# Side-chain changes in an antibody Fv directed at a Kazal-type domain

The target was a Kazal-type serine protease inhibitor domain-containing protein from Cyclobacteriaceae, possibly represented here by a single domain. The site combined acidic and aromatic loop residues with parts of a strand and a helix.

Target sequence: MISLVFVSLLFFQCQEEQKPHDCIDQSKINDYGACYDIFAPVCGCDGNTYSNDCYAQNAGVLSFTQGACSEKN

Starting Fv: VH: EVQLQQSGAELVRPGASVKLSCTASGFTITKYYIHWVKQRPEQGLEWIGRIRPGRGGTRYAPKFQDKATITADTSSNTAYLQLSSLTSEDTAVYYCTRSGIYTPPILDYWGQGTTLTVSS VL: DIQMTQTTSSLSASLGDRVTISCRASQDIKKAVNWYQQKPDGTVKLLIYYTSSLQSGVPSRFSGSGSGTDYSLTISNLEQEDIATYFCQQYFDGVYTFGGGTKLEIK

All structures and effects on binding were computed, and none was measured. Residues are numbered sequentially along each chain.

In the starting model, heavy-chain arginines paired with target D31 and D37, while CDR-H3 lay against target T49, Y50, S51 and the helix bearing Y55. Light-chain aromatics surrounded target F39, and light-chain K31 paired with target E71. Each variant was compared with the parent, the best design at that point.

## Light-chain F92Y

Carrying light-chain F92Y, the binder was predicted to attach about as firmly as the parent, which was retained. In CDR-L3, tyrosine preserved the packing against target I38 and F39 and the backbone hydrogen bond to F39. Elsewhere, heavy-chain R55 lost its salt bridge to target D31.

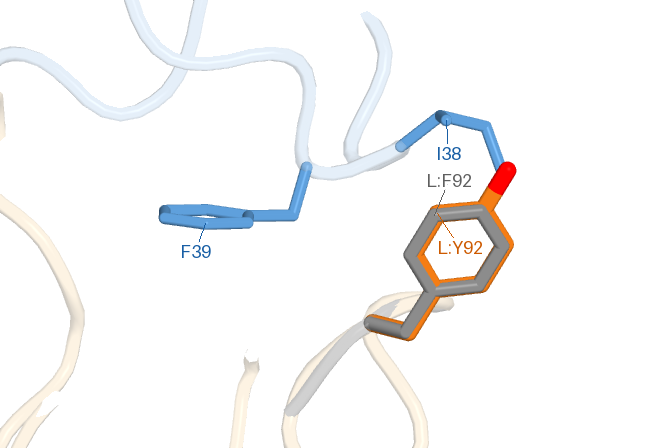
Light-chain F92Y beside target I38 and F39, with the old side chain gray, the new one orange and target residues blue. Only one of the repeated predictions is pictured each time, with dashes for its possible hydrogen bonds; the text counts only contacts that most of the models share.

## Heavy-chain Y102F

The heavy-chain Y102F variant looked neither better nor worse in the predictions and was not kept. This CDR-H3 ring still contacted target Y50, Y55, N58 and A59, and its backbone still bonded to S51. Its hydrogen bond to target D31 disappeared, as did the heavy-chain R55 salt bridge, suggesting that both were dispensable.

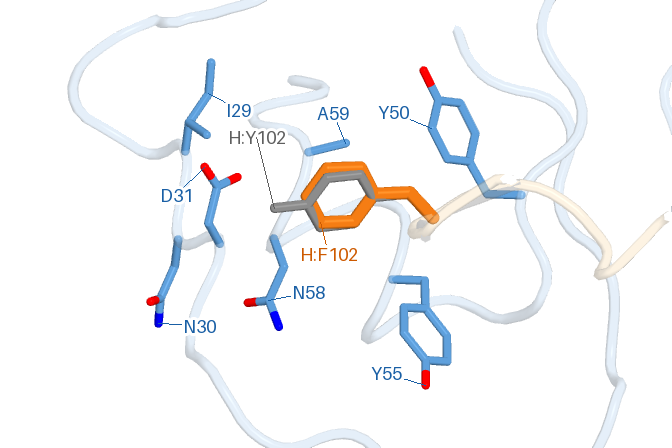
Heavy-chain Y102F among target D31, Y50, Y55, N58 and A59.

## Heavy-chain G54I and I106S, light-chain F92Y

Under heavy-chain G54I and I106S with light-chain F92Y, predicted affinity moved upward, and this variant became the parent. In CDR-H2, I54 packed against target D31 and Y32, where glycine had made no steady contact. Heavy-chain position 106 remained off the interface, and light-chain Y92 kept its contacts.

Heavy-chain I101 also gained contact with target Y55, while heavy-chain R52 and R55 lost their salt bridges to D31. Because F92Y alone had been neutral, the new packing was a plausible source of the gain, although neither heavy-chain change was isolated.

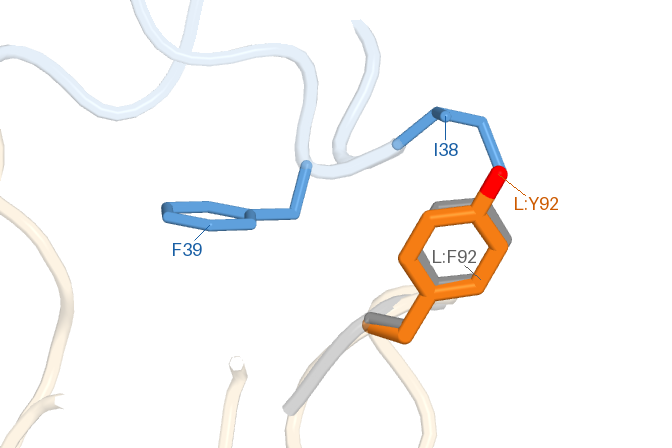
Light-chain F92Y with target I38 and F39.

## Light-chain Y50V, Y91R and Y92V

With light-chain Y50V, Y91R and Y92V, the binder was expected to attach far less firmly, and the changes were dropped. No reliable bound arrangement emerged. All three tyrosines had touched target F39, and the one in CDR-L2, Y50, had also contacted target A68 and hydrogen-bonded to E71. Removing them together probably dismantled the aromatic enclosure of F39.

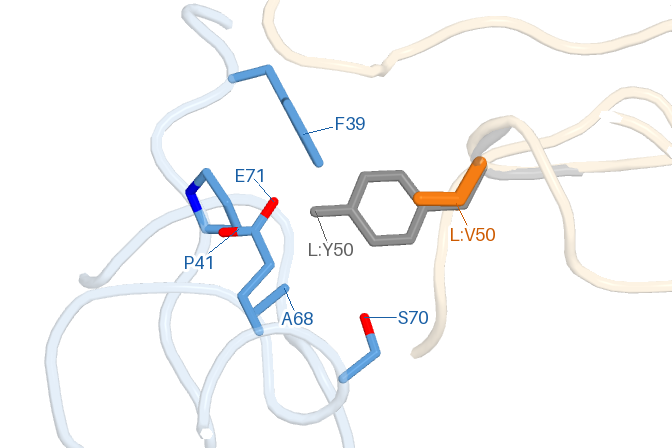
Light-chain Y50V, laid onto the parent's pose, near target F39, A68 and E71.

## Light-chain Y92R

The light-chain Y92R variant was modelled as a far worse binder and was discarded. Arginine retained the backbone hydrogen bond to target F39 but not the packing against I38 and F39. Heavy-chain P104 also lost contact with target Y50. Since phenylalanine and tyrosine both served here, this nonpolar patch appeared to favor a ring over a flexible, charged side chain.

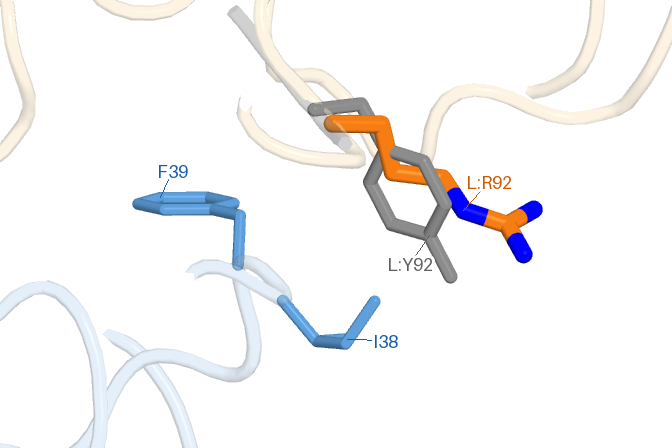
Light-chain Y92R beside target I38 and F39.

## Heavy-chain I54V and P104R

Under heavy-chain I54V and P104R, computed affinity barely moved, so the parent stood. The shorter valine reached target Y32 but no longer D31. In CDR-H3, arginine made no steady contact where proline had met target F39, T49 and Y50. Heavy-chain T103 gained packing against target T49 and lost its hydrogen bond to S51. The contacts did not explain why these losses cost so little.

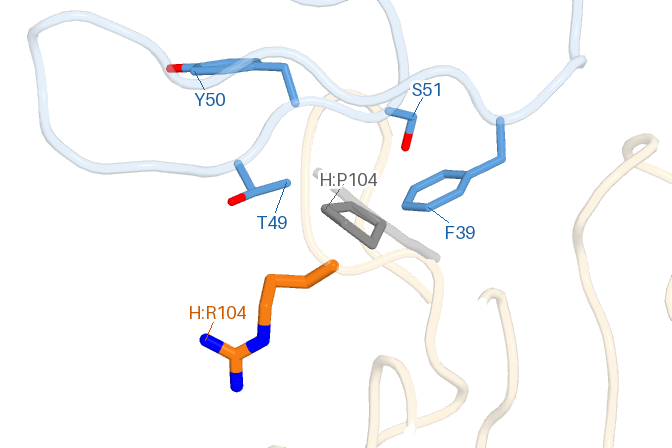
Heavy-chain P104R near target F39, T49, Y50 and S51.

## Heavy-chain R59K, light-chain G94V

Carrying heavy-chain R59K and light-chain G94V, the binder was predicted to hold the target far less firmly, and neither change was kept. Lysine preserved the CDR-H2 salt bridge to target D37. Valine pressed against that same aspartate, which glycine had only grazed, and heavy-chain I101 lost contact with target Y55. The valine may have crowded the carboxylate or strained CDR-L3, but its effect was not tested separately.

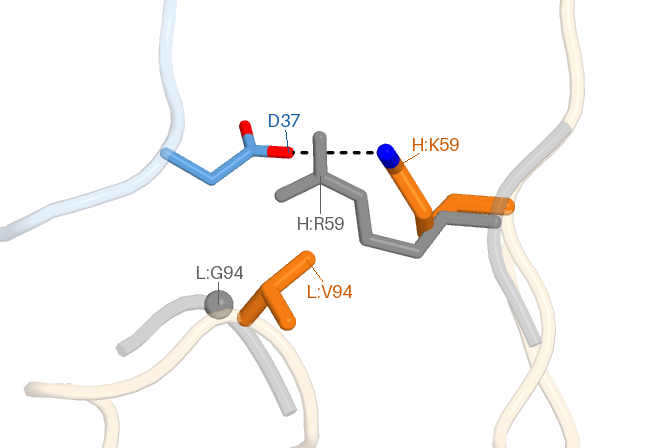
Heavy-chain R59K and light-chain G94V around target D37.

## Heavy-chain Y33W and R50Q, light-chain Y50E

The variant with heavy-chain Y33W and R50Q and light-chain Y50E looked far worse in the predictions and was set aside. Its position on the target was uncertain. In the parent, heavy-chain Y33 in CDR-H1 had hydrogen-bonded to target Y55, and heavy-chain R50 in CDR-H2 had paired with D37. Besides removing those partners, the changes replaced a ring beside target F39 with an acid that could repel target E71.

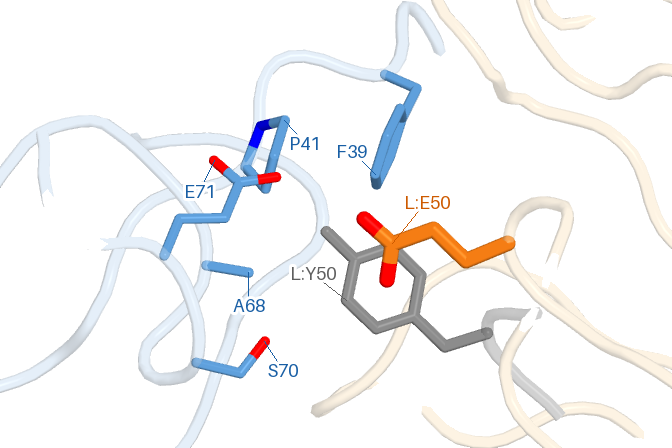
Light-chain Y50E with target F39, A68 and E71.

## Heavy-chain R55Q

Under heavy-chain R55Q, predicted affinity rose, and the change was carried forward. The parent's CDR-H2 arginine lay against target Y32 and no longer formed a salt bridge. Glutamine kept that packing and added a hydrogen bond to the backbone of target G33. A neutral amide apparently suited this loop better than an unpaired charge.

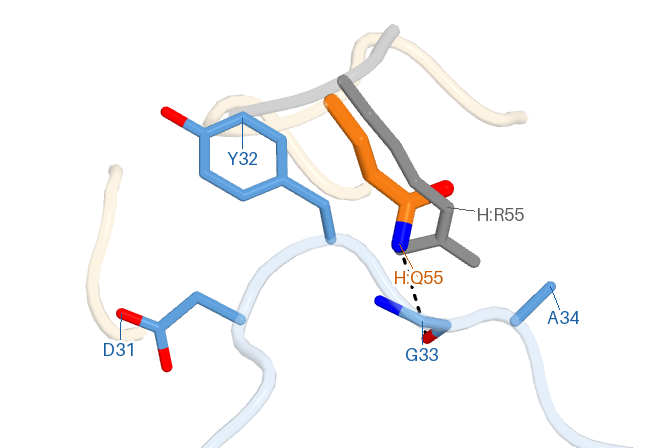
Heavy-chain R55Q beside target D31, Y32, G33 and A34.

## Heavy-chain G100P and P104I

With heavy-chain G100P and P104I, the binder was expected to attach more firmly, and this variant became the parent. Isoleucine retained contact with target F39 and T49, though not Y50, and formed a backbone hydrogen bond with T49. Unlike proline, it has a backbone NH to donate. Heavy-chain T103 gained packing against target T49 and Y50, and heavy-chain P105 against F39, while heavy-chain R52 lost packing against D31.

Position 100 made no steady contact before or after, although proline may have stiffened CDR-H3. The gain could not be assigned to either change alone.

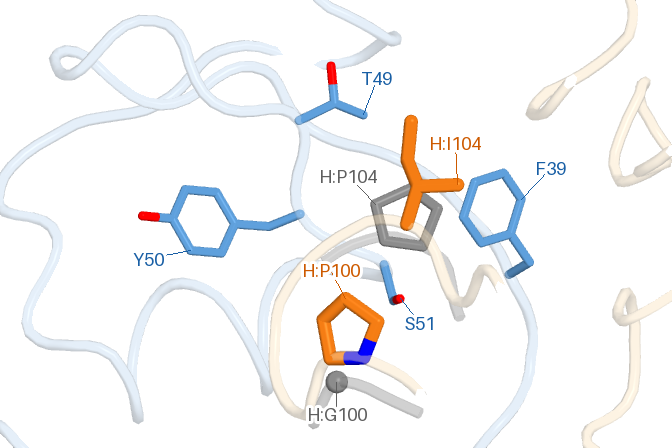
Heavy-chain P104I and G100P with target F39, T49, Y50 and S51.

## Heavy-chain Y102E and T103V

The variant with heavy-chain Y102E and T103V was modelled as a worse binder and was not kept. Glutamate retained the backbone bond and much of the packing, but lost target N58 and put a negative charge near D31, formerly a hydrogen-bond partner. Valine kept the threonine's contacts and added target N48. Charge repulsion and loss of the ring were therefore the likelier causes.

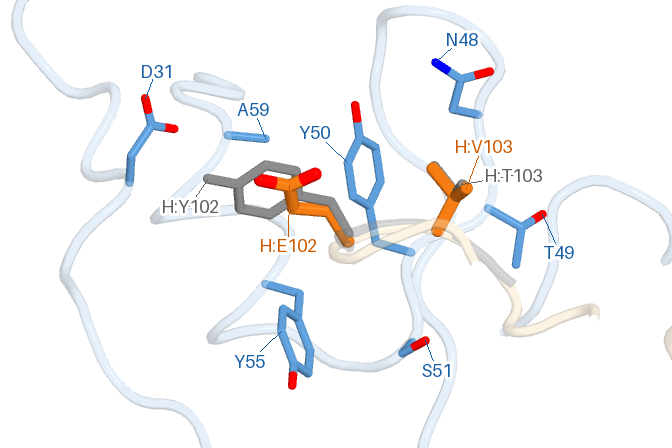
Heavy-chain Y102E and T103V near target D31, N48, Y50, S51 and Y55.

## Heavy-chain Y102V and T103V, light-chain D93E

Under heavy-chain Y102V and T103V with light-chain D93E, computed affinity fell sharply, and the parent was retained. V102 touched only target Y50, losing the helix contacts and the bonds to D31 and S51. V103 kept its bond to target S51 but exchanged T49 and Y50 for N48. Light-chain E93 packed against target I38, which aspartate had only brushed. Lost contact with the helix probably contributed to the decline.

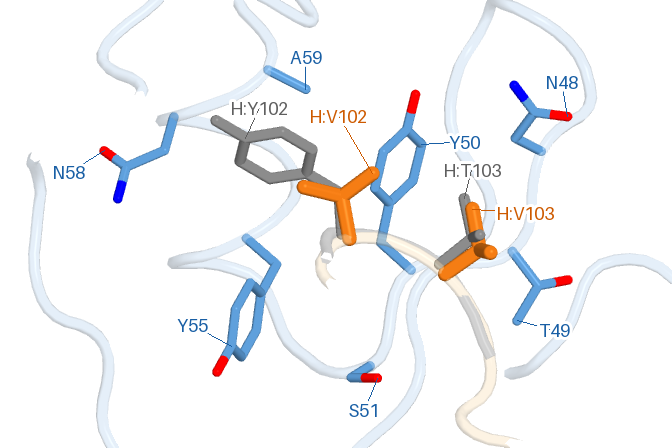
Heavy-chain Y102V and T103V with target N48, Y50, S51, Y55, N58 and A59.

## Heavy-chain Y33H and Y102N

Carrying heavy-chain Y33H and Y102N, the binder was predicted to attach less firmly, and both changes were dropped. Histidine lost the hydrogen bond to target Y55. Asparagine contacted target Y50 and bonded to S51, but reached neither D31 nor the helix. Heavy-chain T103 traded its packing and S51 bond for a bond to the target T49 backbone. The result again suggested that position 102 needed a ring, although it had not been changed alone.

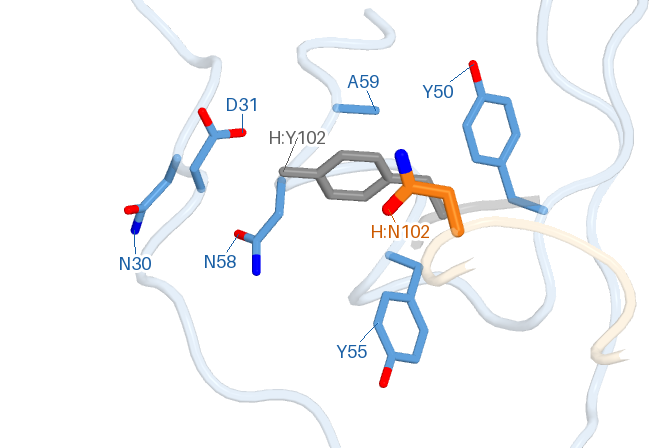
Heavy-chain Y102N near target D31, Y50, Y55, N58 and A59.

## Heavy-chain R59L

The heavy-chain R59L variant looked about equal to the parent in the predictions and did not replace it. Leucine scarcely reached target D37, giving up the arginine's packing and salt bridge, while heavy-chain Q55 picked up contact with target Y32. The bridge seemed expendable, perhaps because heavy-chain R50 also paired with D37.

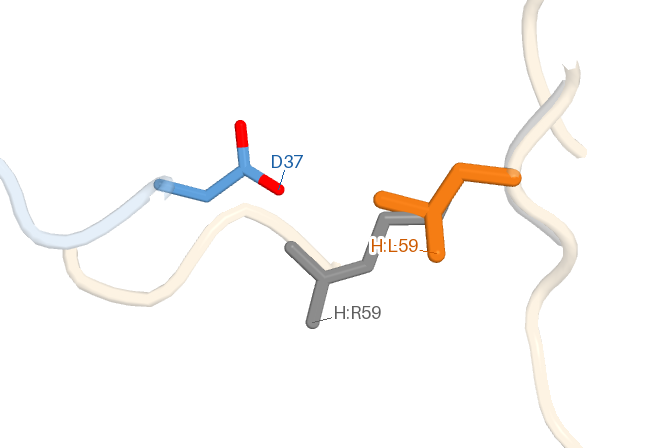
Heavy-chain R59L beside target D37.

## Heavy-chain R50V and R52M, light-chain Y50V

Under heavy-chain R50V and R52M with light-chain Y50V, predicted affinity dropped steeply, and the variant was discarded. No dependable complex was obtained. The nonpolar replacements could not supply heavy-chain R50's salt bridge to target D37, R52's hydrogen bonds to the D31 and G33 backbone, or light-chain Y50's bond to E71. Any of these losses could have contributed, as could the missing ring beside target F39.

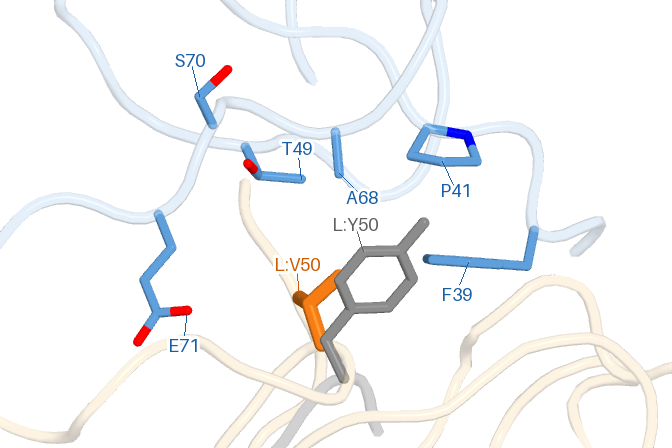
Light-chain Y50V with target F39, A68 and E71.

## Heavy-chain Y33F and P105I, light-chain Y50N

With heavy-chain Y33F and P105I and light-chain Y50N, the binder was expected to attach far less firmly, so the parent stood. Phenylalanine lacked the hydroxyl that had bonded to target Y55. Isoleucine lost proline's packing against target F39, and asparagine only grazed F39, losing A68 and E71. The heavy-chain I104 bond to target T49 and the light-chain K31 salt bridge to E71 also disappeared. The damage thus appeared to extend beyond the changed residues.

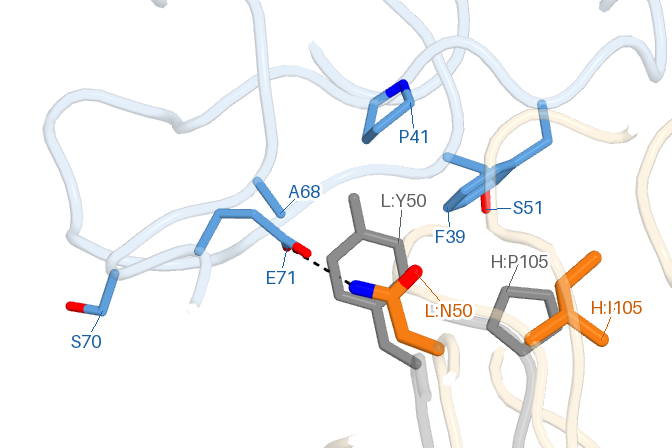
Light-chain Y50N and heavy-chain P105I near target F39, S51, A68 and E71.

## Overall design and target preferences

The best design carried heavy-chain G54I, R55Q, G100P, P104I and I106S with light-chain F92Y. It was predicted to bind far better than the starting Fv, and its interface was modelled with confidence.

Final Fv: VH: EVQLQQSGAELVRPGASVKLSCTASGFTITKYYIHWVKQRPEQGLEWIGRIRPIQGGTRYAPKFQDKATITADTSSNTAYLQLSSLTSEDTAVYYCTRSPIYTIPSLDYWGQGTTLTVSS VL: DIQMTQTTSSLSASLGDRVTISCRASQDIKKAVNWYQQKPDGTVKLLIYYTSSLQSGVPSRFSGSGSGTDYSLTISNLEQEDIATYFCQQYYDGVYTFGGGTKLEIK

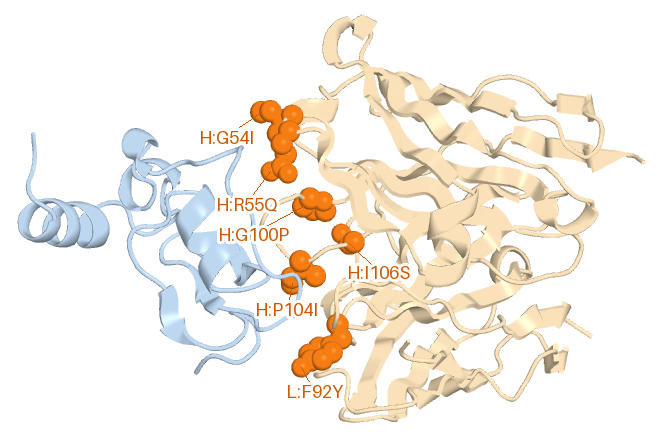
The final complex, with the target pale blue, the binder pale orange and side chains differing from the start shown as orange spheres.

The predictions favored enclosing target F39 and its neighbor I38 with aromatic rings at light-chain 50, 91 and 92, supported by heavy-chain I104 and P105. Against target Y50 and the Y55 helix, they favored a ring at heavy-chain 102, with or without a hydroxyl, flanked by CDR-H3 backbone bonds to target T49 and S51. Along target D31 to G33, the preferred combination was a nonpolar side chain at heavy-chain 54 and a neutral amide at 55, although the amide's hydrogen bond was not a steady feature of the final model.

The predictions also supported keeping heavy-chain Y33, R50 and R52 and light-chain Y50, although these were only ever replaced alongside other changes. Not every salt bridge mattered, since heavy-chain R59 tolerated leucine. The clearest change to avoid was arginine at light-chain 92. Combined changes further argued against an acid facing target D31 or E71, a small side chain at heavy-chain 102, and added bulk at light-chain 94.